# Nanobody variants against translation initiation factor IF-1

A histidine on a beta strand, able both to pack with its ring and to form hydrogen bonds, stands out among the aliphatic and charged residues of the site considered here. It belongs to the target, translation initiation factor IF-1. The binder is a nanobody (VHH) of 123 residues.

Target sequence: MAKEEAITVDGTVLEPLPNAMFRVELENGHKVLAHISGKMRMHYIRILPGDKVTVELSPYDLSKGRITYRKK

Starting nanobody: QVQLVESGGGVVQPGRSLRLSCAASGFTISTSMMGWYRQAPGKQRELVASILGPSGTINYADSVKGRFTISRDNSKNTMYLQMNSLKPEDTAVYYCARDDLRRGSSRGFYTYWGQGTQVTVSS

Computed backbone of the complex, before any changes:
Amino acid sequence: MAKEEAITVDGTVLEPLPNAMFRVELENGHKVLAHISGKMRMHYIRILPGDKVTVELSPYDLSKGRITYRKK
Amino acid sequence: QVQLVESGGGVVQPGRSLRLSCAASGFTISTSMMGWYRQAPGKQRELVASILGPSGTINYADSVKGRFTISRDNSKNTMYLQMNSLKPEDTAVYYCARDDLRRGSSRGFYTYWGQGTQVTVSS
């Protein structure tokens, strides 16, 4: 079975990190680590500092997420 | 009923310490996105420290790293902020907060705030 419905929030990319991770500041000021989704990777979506993104957070580790959409 | 009650604020001299407490009821802090925010006169409210969900991952604002320590006692459903080496620029109203995450197609946060507790650092 799929896990609980994903928790989706908006944020701003602060910086890239090793291993295809990104530091993202959420709208409430919290910072999380996020990786790019497989779908975005397949479409060669490039993530840059300052980009506005949508992040799906894990309900089991709210400090970690997956970038699923880039606004631009 | 979600309730957050801060205590432990006061007036202290620079270099001293204070410990803030946030007693929570109506929800479980150990599974929530919890944080301490502060608002100085004429400034916007800013996140100072956070402790996140079951993992307990902690983050601090750069201005307080090494001086402030967030913690929680899950058996008492209480969050703490130990503030050491206080400076005049730490003067603010400090708020305990729970950021409730929206689900489905909705985005963003609904934040539950405590009443705030005043911390004043002055000679």
């Amino acid at each position: 079975m799929a896990k609980e419905e994903a928790i989706t929030v908006d944020g701003t990319v602060l910086e890239p990190l090793p291993n295809a991770m990104f530091r993202v500041e959420l709208e409430n000021g919290h910072k999380v680590l996020a990786h790019i989704s497989g779908k975005m990777r397949m479409h060669y979506i490039r993530i840059l500092p300052g980009d506005k993104v949508t992040v799906e957070l894990s309900p089991y580790d709210l400090s970690k997420g997956r970038i699923t959409y880039r606004k631009k | 009923q979600v309730q957050l009650v801060e205590s432990g604020g006061g007036v202290v001299q620079p270099g001293r310490s204070l410990r803030l407490s946030c007693a929570a009821s109506g929800f479980t802090i150990s599974t929530s996105m919890m944080g301490w925010y502060r608002q100085a006169p004429g400034k916007q409210r800013e996140l100072v420290a956070s402790i996140l969900g079951p993992s307990g991952t902690i983050n601090y604002a750069d201005s307080v790293k090494g001086r402030f320590t967030i913690s929680r006692d899950n058996s008492k459903n209480t969050m703490y902020l130990q503030m050491n080496s206080l400076k005049p620029e730490d003067t603010a109203v400090y708020y305990c907060a729970r950021d409730d995450l929206r689900r489905g197609s909705s985005r963003g946060f609904y934040t539950y705030w405590g009443q705030g507790t005043q911390v004043t650092v002055s000679s």

Numbering runs sequentially along each chain, without an antibody scheme, which makes that histidine His30. All structures and binding outcomes here are predictions, with no measurements behind them. Each variant is made from and compared with the current lead, the best design so far, beginning with the starting nanobody.

## 1. M33I/T57Y

What is the expected binding outcome of M33I/T57Y, in CDR1 and CDR2? Probably unchanged binding. The edits bring a branched side chain to position 33 and an aromatic ring to 57. Neither the starting design nor this variant docks reliably, so there are no contacts to compare, and the start remains the current lead.

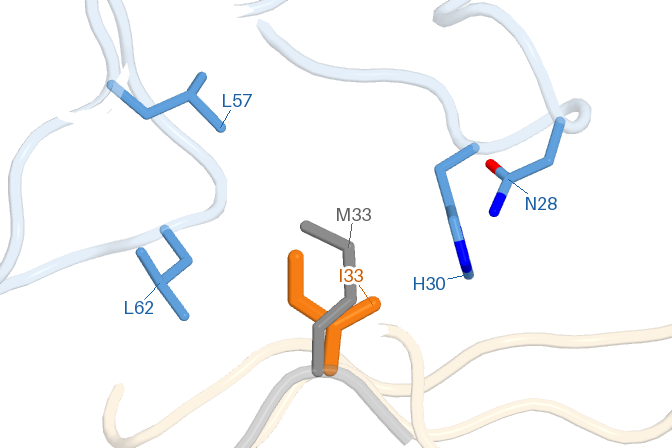
M33I is shown with target Asn28, His30, Leu57 and Leu62; in close-ups the old side chain is gray, the new one orange and the target's residues blue. The close-ups each come from a single predicted structure, whose polar contacts are dashed; the description keeps to bonds found in a majority of the models.

## 2. G104S

Will G104S, in CDR3, let the binder engage the target more strongly? No, about as strongly, by prediction. Serine adds a hydroxyl and restricts the backbone, but the binder's placement is uncertain with either residue. Gly104 stays.

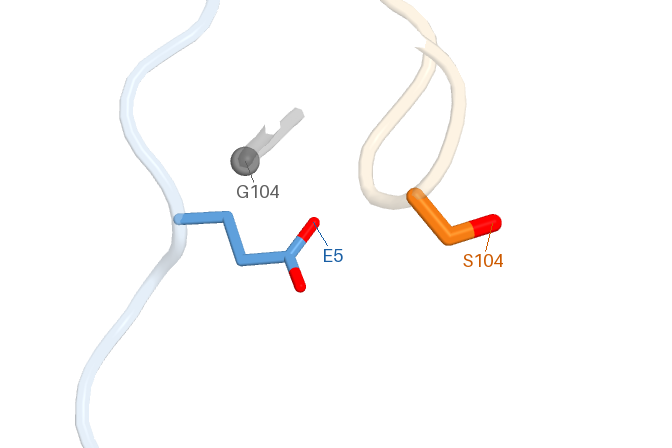
G104S is shown with target Glu5, the old binder laid onto the new pose.

## 3. R102G

Does the R102G variant still hold onto the target as well as before? Yes, it is predicted to hold just as well. Removing this long, positive CDR3 side chain leaves the binding mode unresolved, and the edit is not kept.

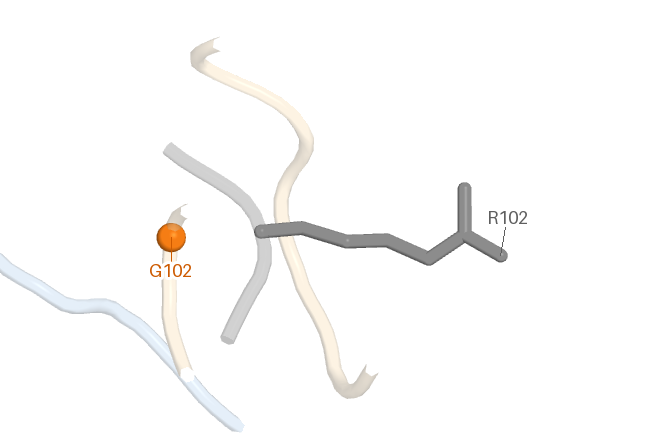
R102G is shown with no target residue near enough to draw.

## 4. M33K

Gain, loss or no change from M33K? A predicted loss. Lysine puts a charge in CDR1 where methionine is nonpolar, which may be the cost, though neither design has a dependable pose to confirm it. Met33 stays.

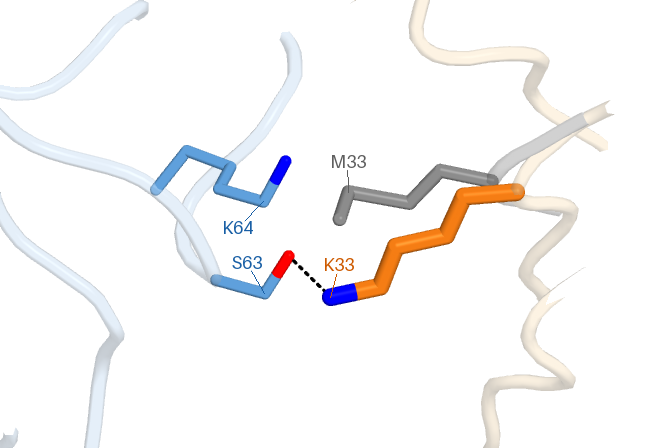
M33K is shown with target Ser63 and Lys64, the old binder laid onto the new pose.

## 5. S55F

Should S55F go into the affinity-maturation round? It is optional; modelled binding seems unaffected. Trading a small hydroxyl side chain in CDR2 for an aromatic ring does not settle how the binder sits, and the current lead stands.

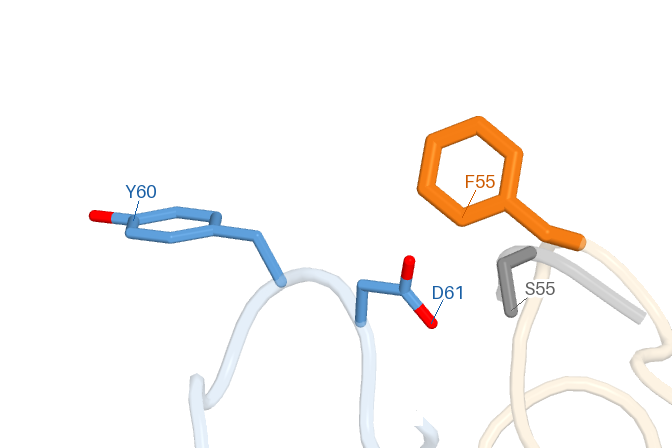
S55F is shown with target Tyr60 and Asp61.

## 6. L52I

Would L52I, in CDR2, be considered an affinity-maturing change? Yes, it improves predicted affinity. With Leu52 the binder has no reliable placement, whereas Ile52 rests against target His30 and the loop residues Leu62 and Ser63. The side chains are isomers, so shape is the likely cause: branching next to the backbone may fit this patch better. This variant becomes the current lead.

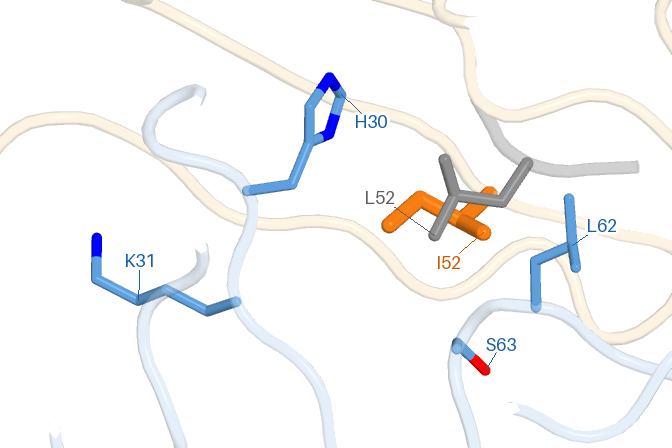
L52I is shown with target His30, Lys31, Leu62 and Ser63.

## 7. G35N

What is the expected binding outcome of G35N, in CDR1? Probably greatly diminished binding. Gly35 only grazes target His30, and with asparagine the binder no longer docks convincingly. A glycine with so little contact may matter because it leaves room, either for the target or for the binder's own side chains. Gly35 stays.

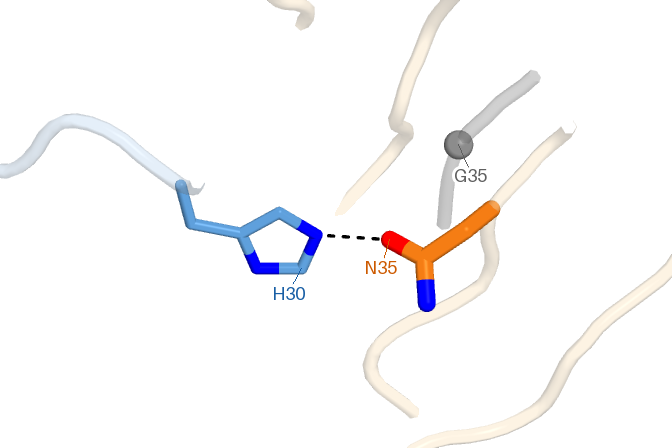
G35N is shown with target His30.

## 8. I52S

Will I52S let the binder engage the target more strongly? No, much less strongly, as modelled. Ile52 lies against target His30, Leu62 and Ser63, while the serine variant has no trustworthy pose. Serine is probably too small and polar to cover that surface, and Ile52 is retained.

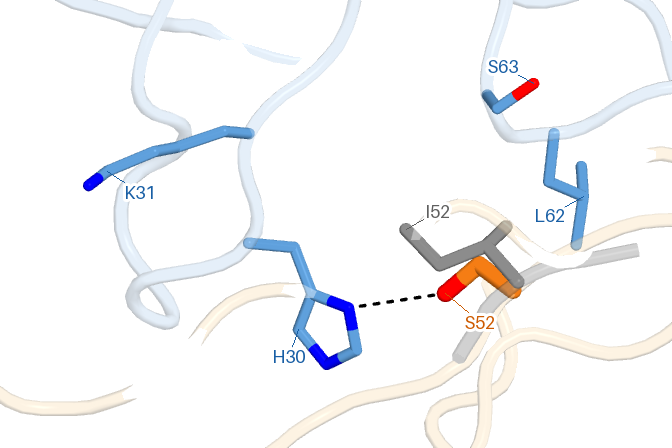
I52S is shown with target His30, Lys31, Leu62 and Ser63.

## 9. M33N

Does the M33N variant still hold onto the target as well as before? No, it is expected to hold far less well. In the current lead, Met33 meets target His30 and Leu62; with asparagine, the docking becomes uncertain. Together with the lysine result, this suggests that the position needs a nonpolar side chain. Met33 stays.

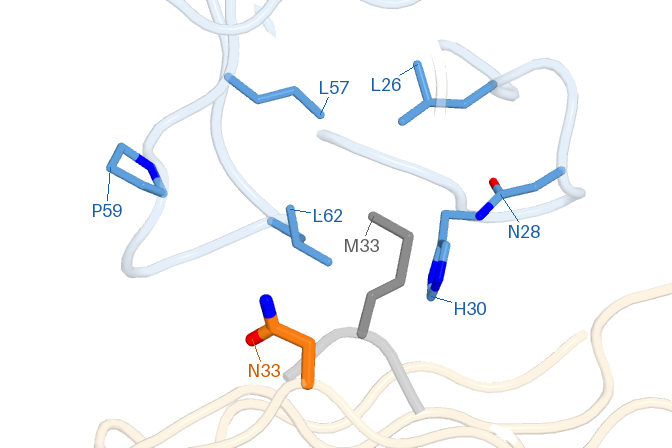
M33N is shown with target Leu26, Asn28, His30, Leu57, Pro59 and Leu62.

## 10. N59D/L101M

Gain, loss or no change from N59D/L101M? A predicted gain. In CDR2, Asn59 lies against target Lys31 and hydrogen-bonds to its backbone. Asp59 keeps the packing and exchanges that bond for a salt bridge with the lysine. In CDR3, Met101 touches target Ile7, Leu57 and Leu62, just as Leu101 does.

The charge pairing is a plausible explanation, but the edits arrive together and neither can be credited alone. Both pass into the current lead.

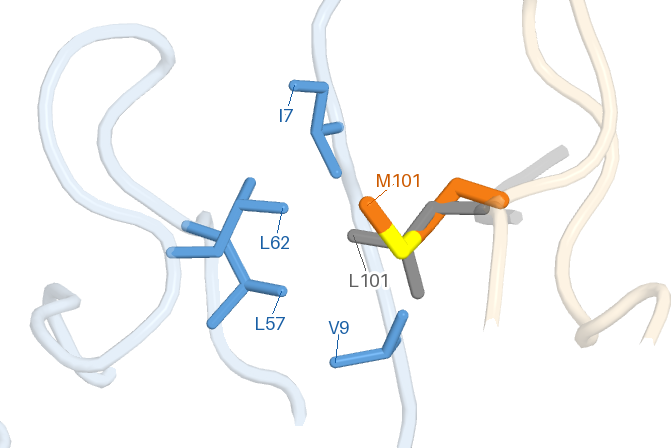
L101M is shown with target Ile7, Val9, Leu57 and Leu62.

## 11. M101P

Should M101P go into the affinity-maturation round? Yes; it seems to boost computed binding greatly. Pro101 keeps methionine's contacts with target Ile7 and Leu62 but gives up Leu57. Further along CDR3, binder Gly104 gains a backbone-to-backbone hydrogen bond with target Glu4.

Proline's ring restricts the backbone while still offering a nonpolar surface, so it may hold the loop in a shape that suits the target. The variant becomes the current lead.

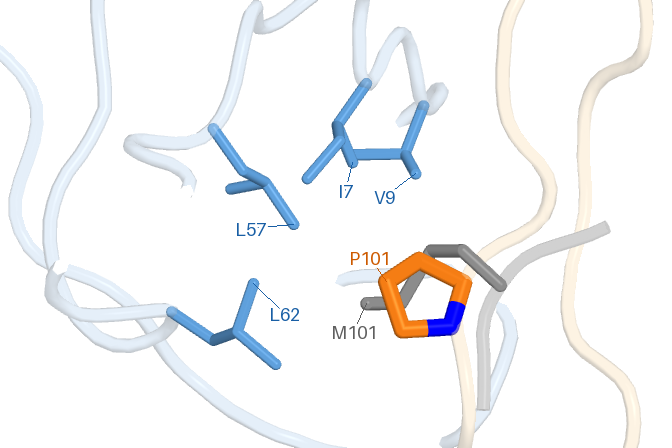
M101P is shown with target Ile7, Val9, Leu57 and Leu62.

## 12. G104Q

Would G104Q be considered an affinity-maturing change? No, it erodes predicted affinity. The backbone of Gly104 hydrogen-bonds to the backbones of target Glu4 and Ala6, whereas Gln104 bonds to that of Thr8. Binder Pro101 picks up target Leu57, and Arg102 replaces Arg103 against target Ile7. Binder Arg107 loses both its contact with target Thr8 and its salt bridge to Asp10. The loop appears to shift, and Gly104 is kept.

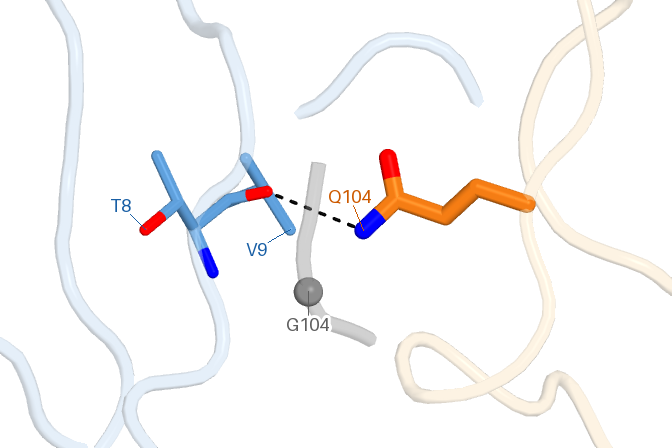
G104Q is shown with target Thr8 and Val9, the old binder laid onto the new pose.

## 13. R102P

What is the expected binding outcome of R102P? Probably diminished binding. Arginine and proline alike only brush target Ala6 and Ile7, while binder Asp100 and Pro101 gain contact with target Leu62 and Val9, respectively. The contacts do not explain the loss. Arg102 stays.

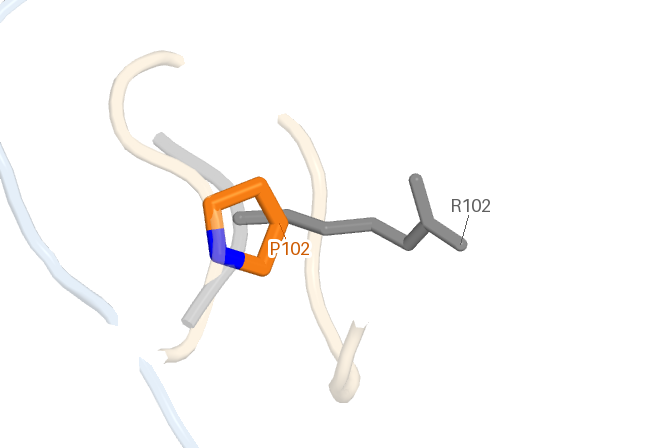
R102P is shown with no target residue within drawing range.

## 14. G104L/R107Y

Will G104L/R107Y let the binder engage the target more strongly? No, far less strongly, by prediction. Leu104 makes no lasting contact in place of glycine's backbone bonds to target Glu4 and Ala6. Tyr107 merely skims target Glu27, where arginine lies on Thr8 and pairs with the negative Asp10. Binder Pro101 again reaches target Leu57, and target Ile7 passes from Arg103 to Arg102. Either edit could contribute to the loss, and neither is kept.

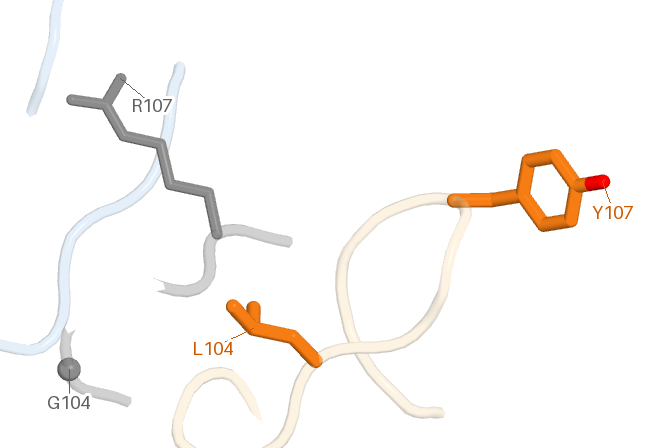
G104L/R107Y is shown with the old binder laid onto the new pose and no target residue near enough to draw.

## 15. I52N

Does the I52N variant still hold onto the target as well as before? No, its modelled hold is much weaker. Asn52 still touches target Ser63 and forms a hydrogen bond to His30, but isoleucine's packing against His30 and Leu62 is gone. Binder Ser50 and Asp99 also stop packing against the histidine. The new polar bond apparently cannot replace a close nonpolar fit, so Ile52 stays.

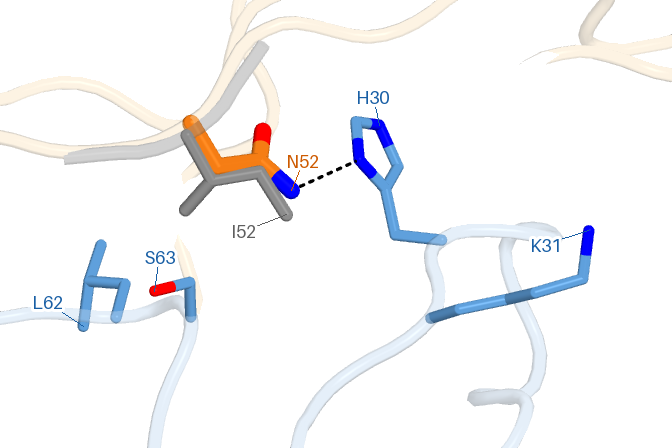
I52N is shown with target His30, Lys31, Leu62 and Ser63.

## 16. G104V

Gain, loss or no change from G104V? A large predicted loss. Val104 forfeits the backbone bonds to target Glu4 and Ala6 and finds no stable partner. Binder Ser50, Arg103 and Arg107 lose their packing with target His30, Ile7 and Thr8, respectively, although Pro101 gains target Leu57 and Arg102 gains Ile7. Beta-branched valine may be especially ill suited to the backbone shape that glycine adopts. The current lead stands.

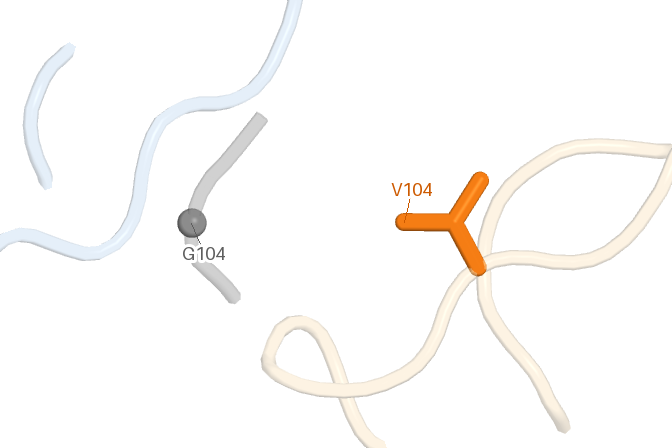
G104V is shown with the old binder laid onto the new pose and no target residue within drawing range.

## 17. F109R

Should F109R, in CDR3, go into the affinity-maturation round? No; it seems to undermine computed binding severely. Phe109 covers target Val9, Leu26 and Asn28, while Arg109 forms a salt bridge with Glu27 instead. Binder Pro101 gains target Leu57, but Arg103 leaves target Ile7 and Gly104 loses its bonds to target Glu4 and Ala6. The ring probably anchors the wider loop on a largely nonpolar patch, and Phe109 is kept.

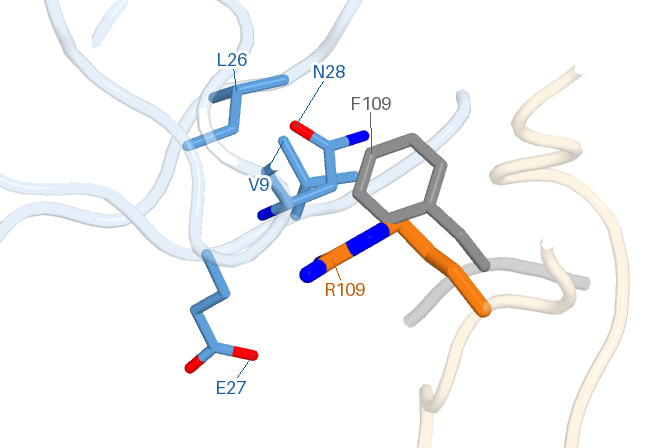
F109R is shown with target Val9, Leu26, Glu27 and Asn28.

## 18. M33W/F109Y

Would M33W/F109Y be considered an affinity-maturing change? No, it sharply erodes predicted affinity. Trp33 keeps methionine's contacts with target His30 and Leu62, adds Leu26 and Leu57, and hydrogen-bonds to His30. Tyr109 covers target Val9, Leu26 and Asn28, as phenylalanine does. However, binder Ser50 loses target His30, and Gly104 loses its bond to target Glu4.

The added bulk may disturb the surrounding fit despite the extra contacts, though the effect cannot be assigned to either edit. Both are dropped.

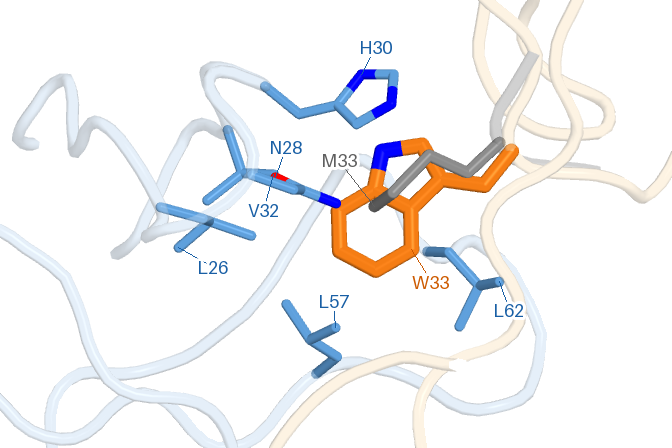
M33W is shown with target Leu26, Asn28, His30, Val32, Leu57 and Leu62.

## 19. G104S

What is the expected binding outcome of G104S, now made on the current lead? Probably diminished binding. Ser104 has no persistent contact to replace the backbone bonds to target Glu4 and Ala6. Once more, binder Pro101 gains target Leu57 and Arg102 takes over from Arg103 at target Ile7. The same edit is neutral in variant 2, perhaps because that binder has no settled interface to disturb. Gly104 stays.

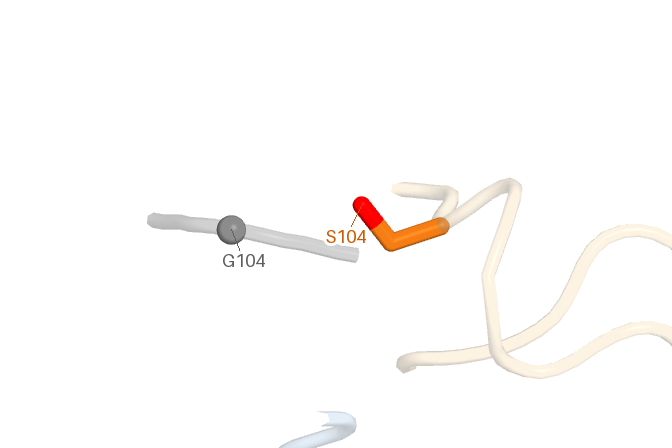
G104S is shown with the old binder laid onto the new pose and no target residue close enough to draw.

## What IF-1 wants from a binder

The best design overall is variant 11, which carries L52I/N59D/L101P relative to the start. It ranks far above the starting nanobody in predicted binding, and its interface is modelled with confidence.

Final nanobody: QVQLVESGGGVVQPGRSLRLSCAASGFTISTSMMGWYRQAPGKQRELVASIIGPSGTIDYADSVKGRFTISRDNSKNTMYLQMNSLKPEDTAVYYCARDDPRRGSSRGFYTYWGQGTQVTVSS

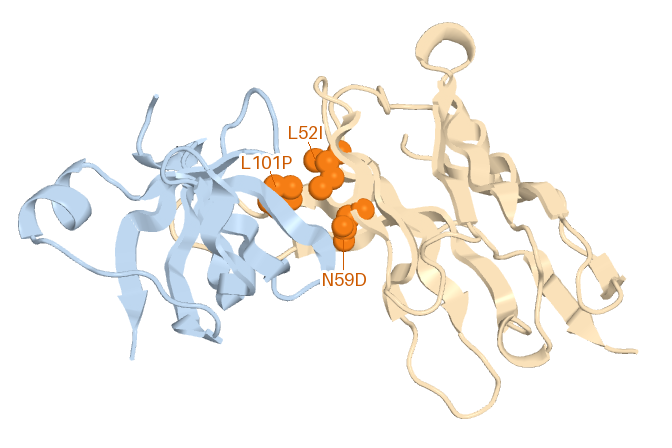
The whole final complex is shown with the target pale blue, the binder pale orange and the side chains that differ from the start as orange spheres.

The predictions favor closely fitted nonpolar side chains against target His30 and Leu62: isoleucine at binder position 52 and methionine at 33, with glycine at 35 apparently leaving room. Shape seems to count as well as hydrophobicity, since even leucine at 52 ranks lower.

Polar contacts surround this patch. Binder Asp99 hydrogen-bonds to target His30, Ser55 to target Asp61 and Ser63, Thr57 to target Ser63, and framework Tyr37 to the backbone of target Asn28, although no variant establishes their individual worth. Binder Asp59 complements target Lys31, but its benefit is seen only alongside another edit.

In CDR3, the predictions favor proline at 101 against target Ile7 and Leu62, glycine at 104 for backbone bonding to target Glu4 and Ala6, and phenylalanine at 109 over target Val9, Leu26 and Asn28. Arginine at 107 supplies a charge partner for target Asp10, though it is never varied alone.

They disfavor polar replacements at 33 and 52, asparagine at 35, proline at 102, arginine at 109, the larger aromatics at 33 and 109 together, and every replacement tried for Gly104 once the interface is defined. In these models, a new hydrogen bond or salt bridge does not pay when it comes at the expense of the nonpolar packing or the backbone bonds of CDR3.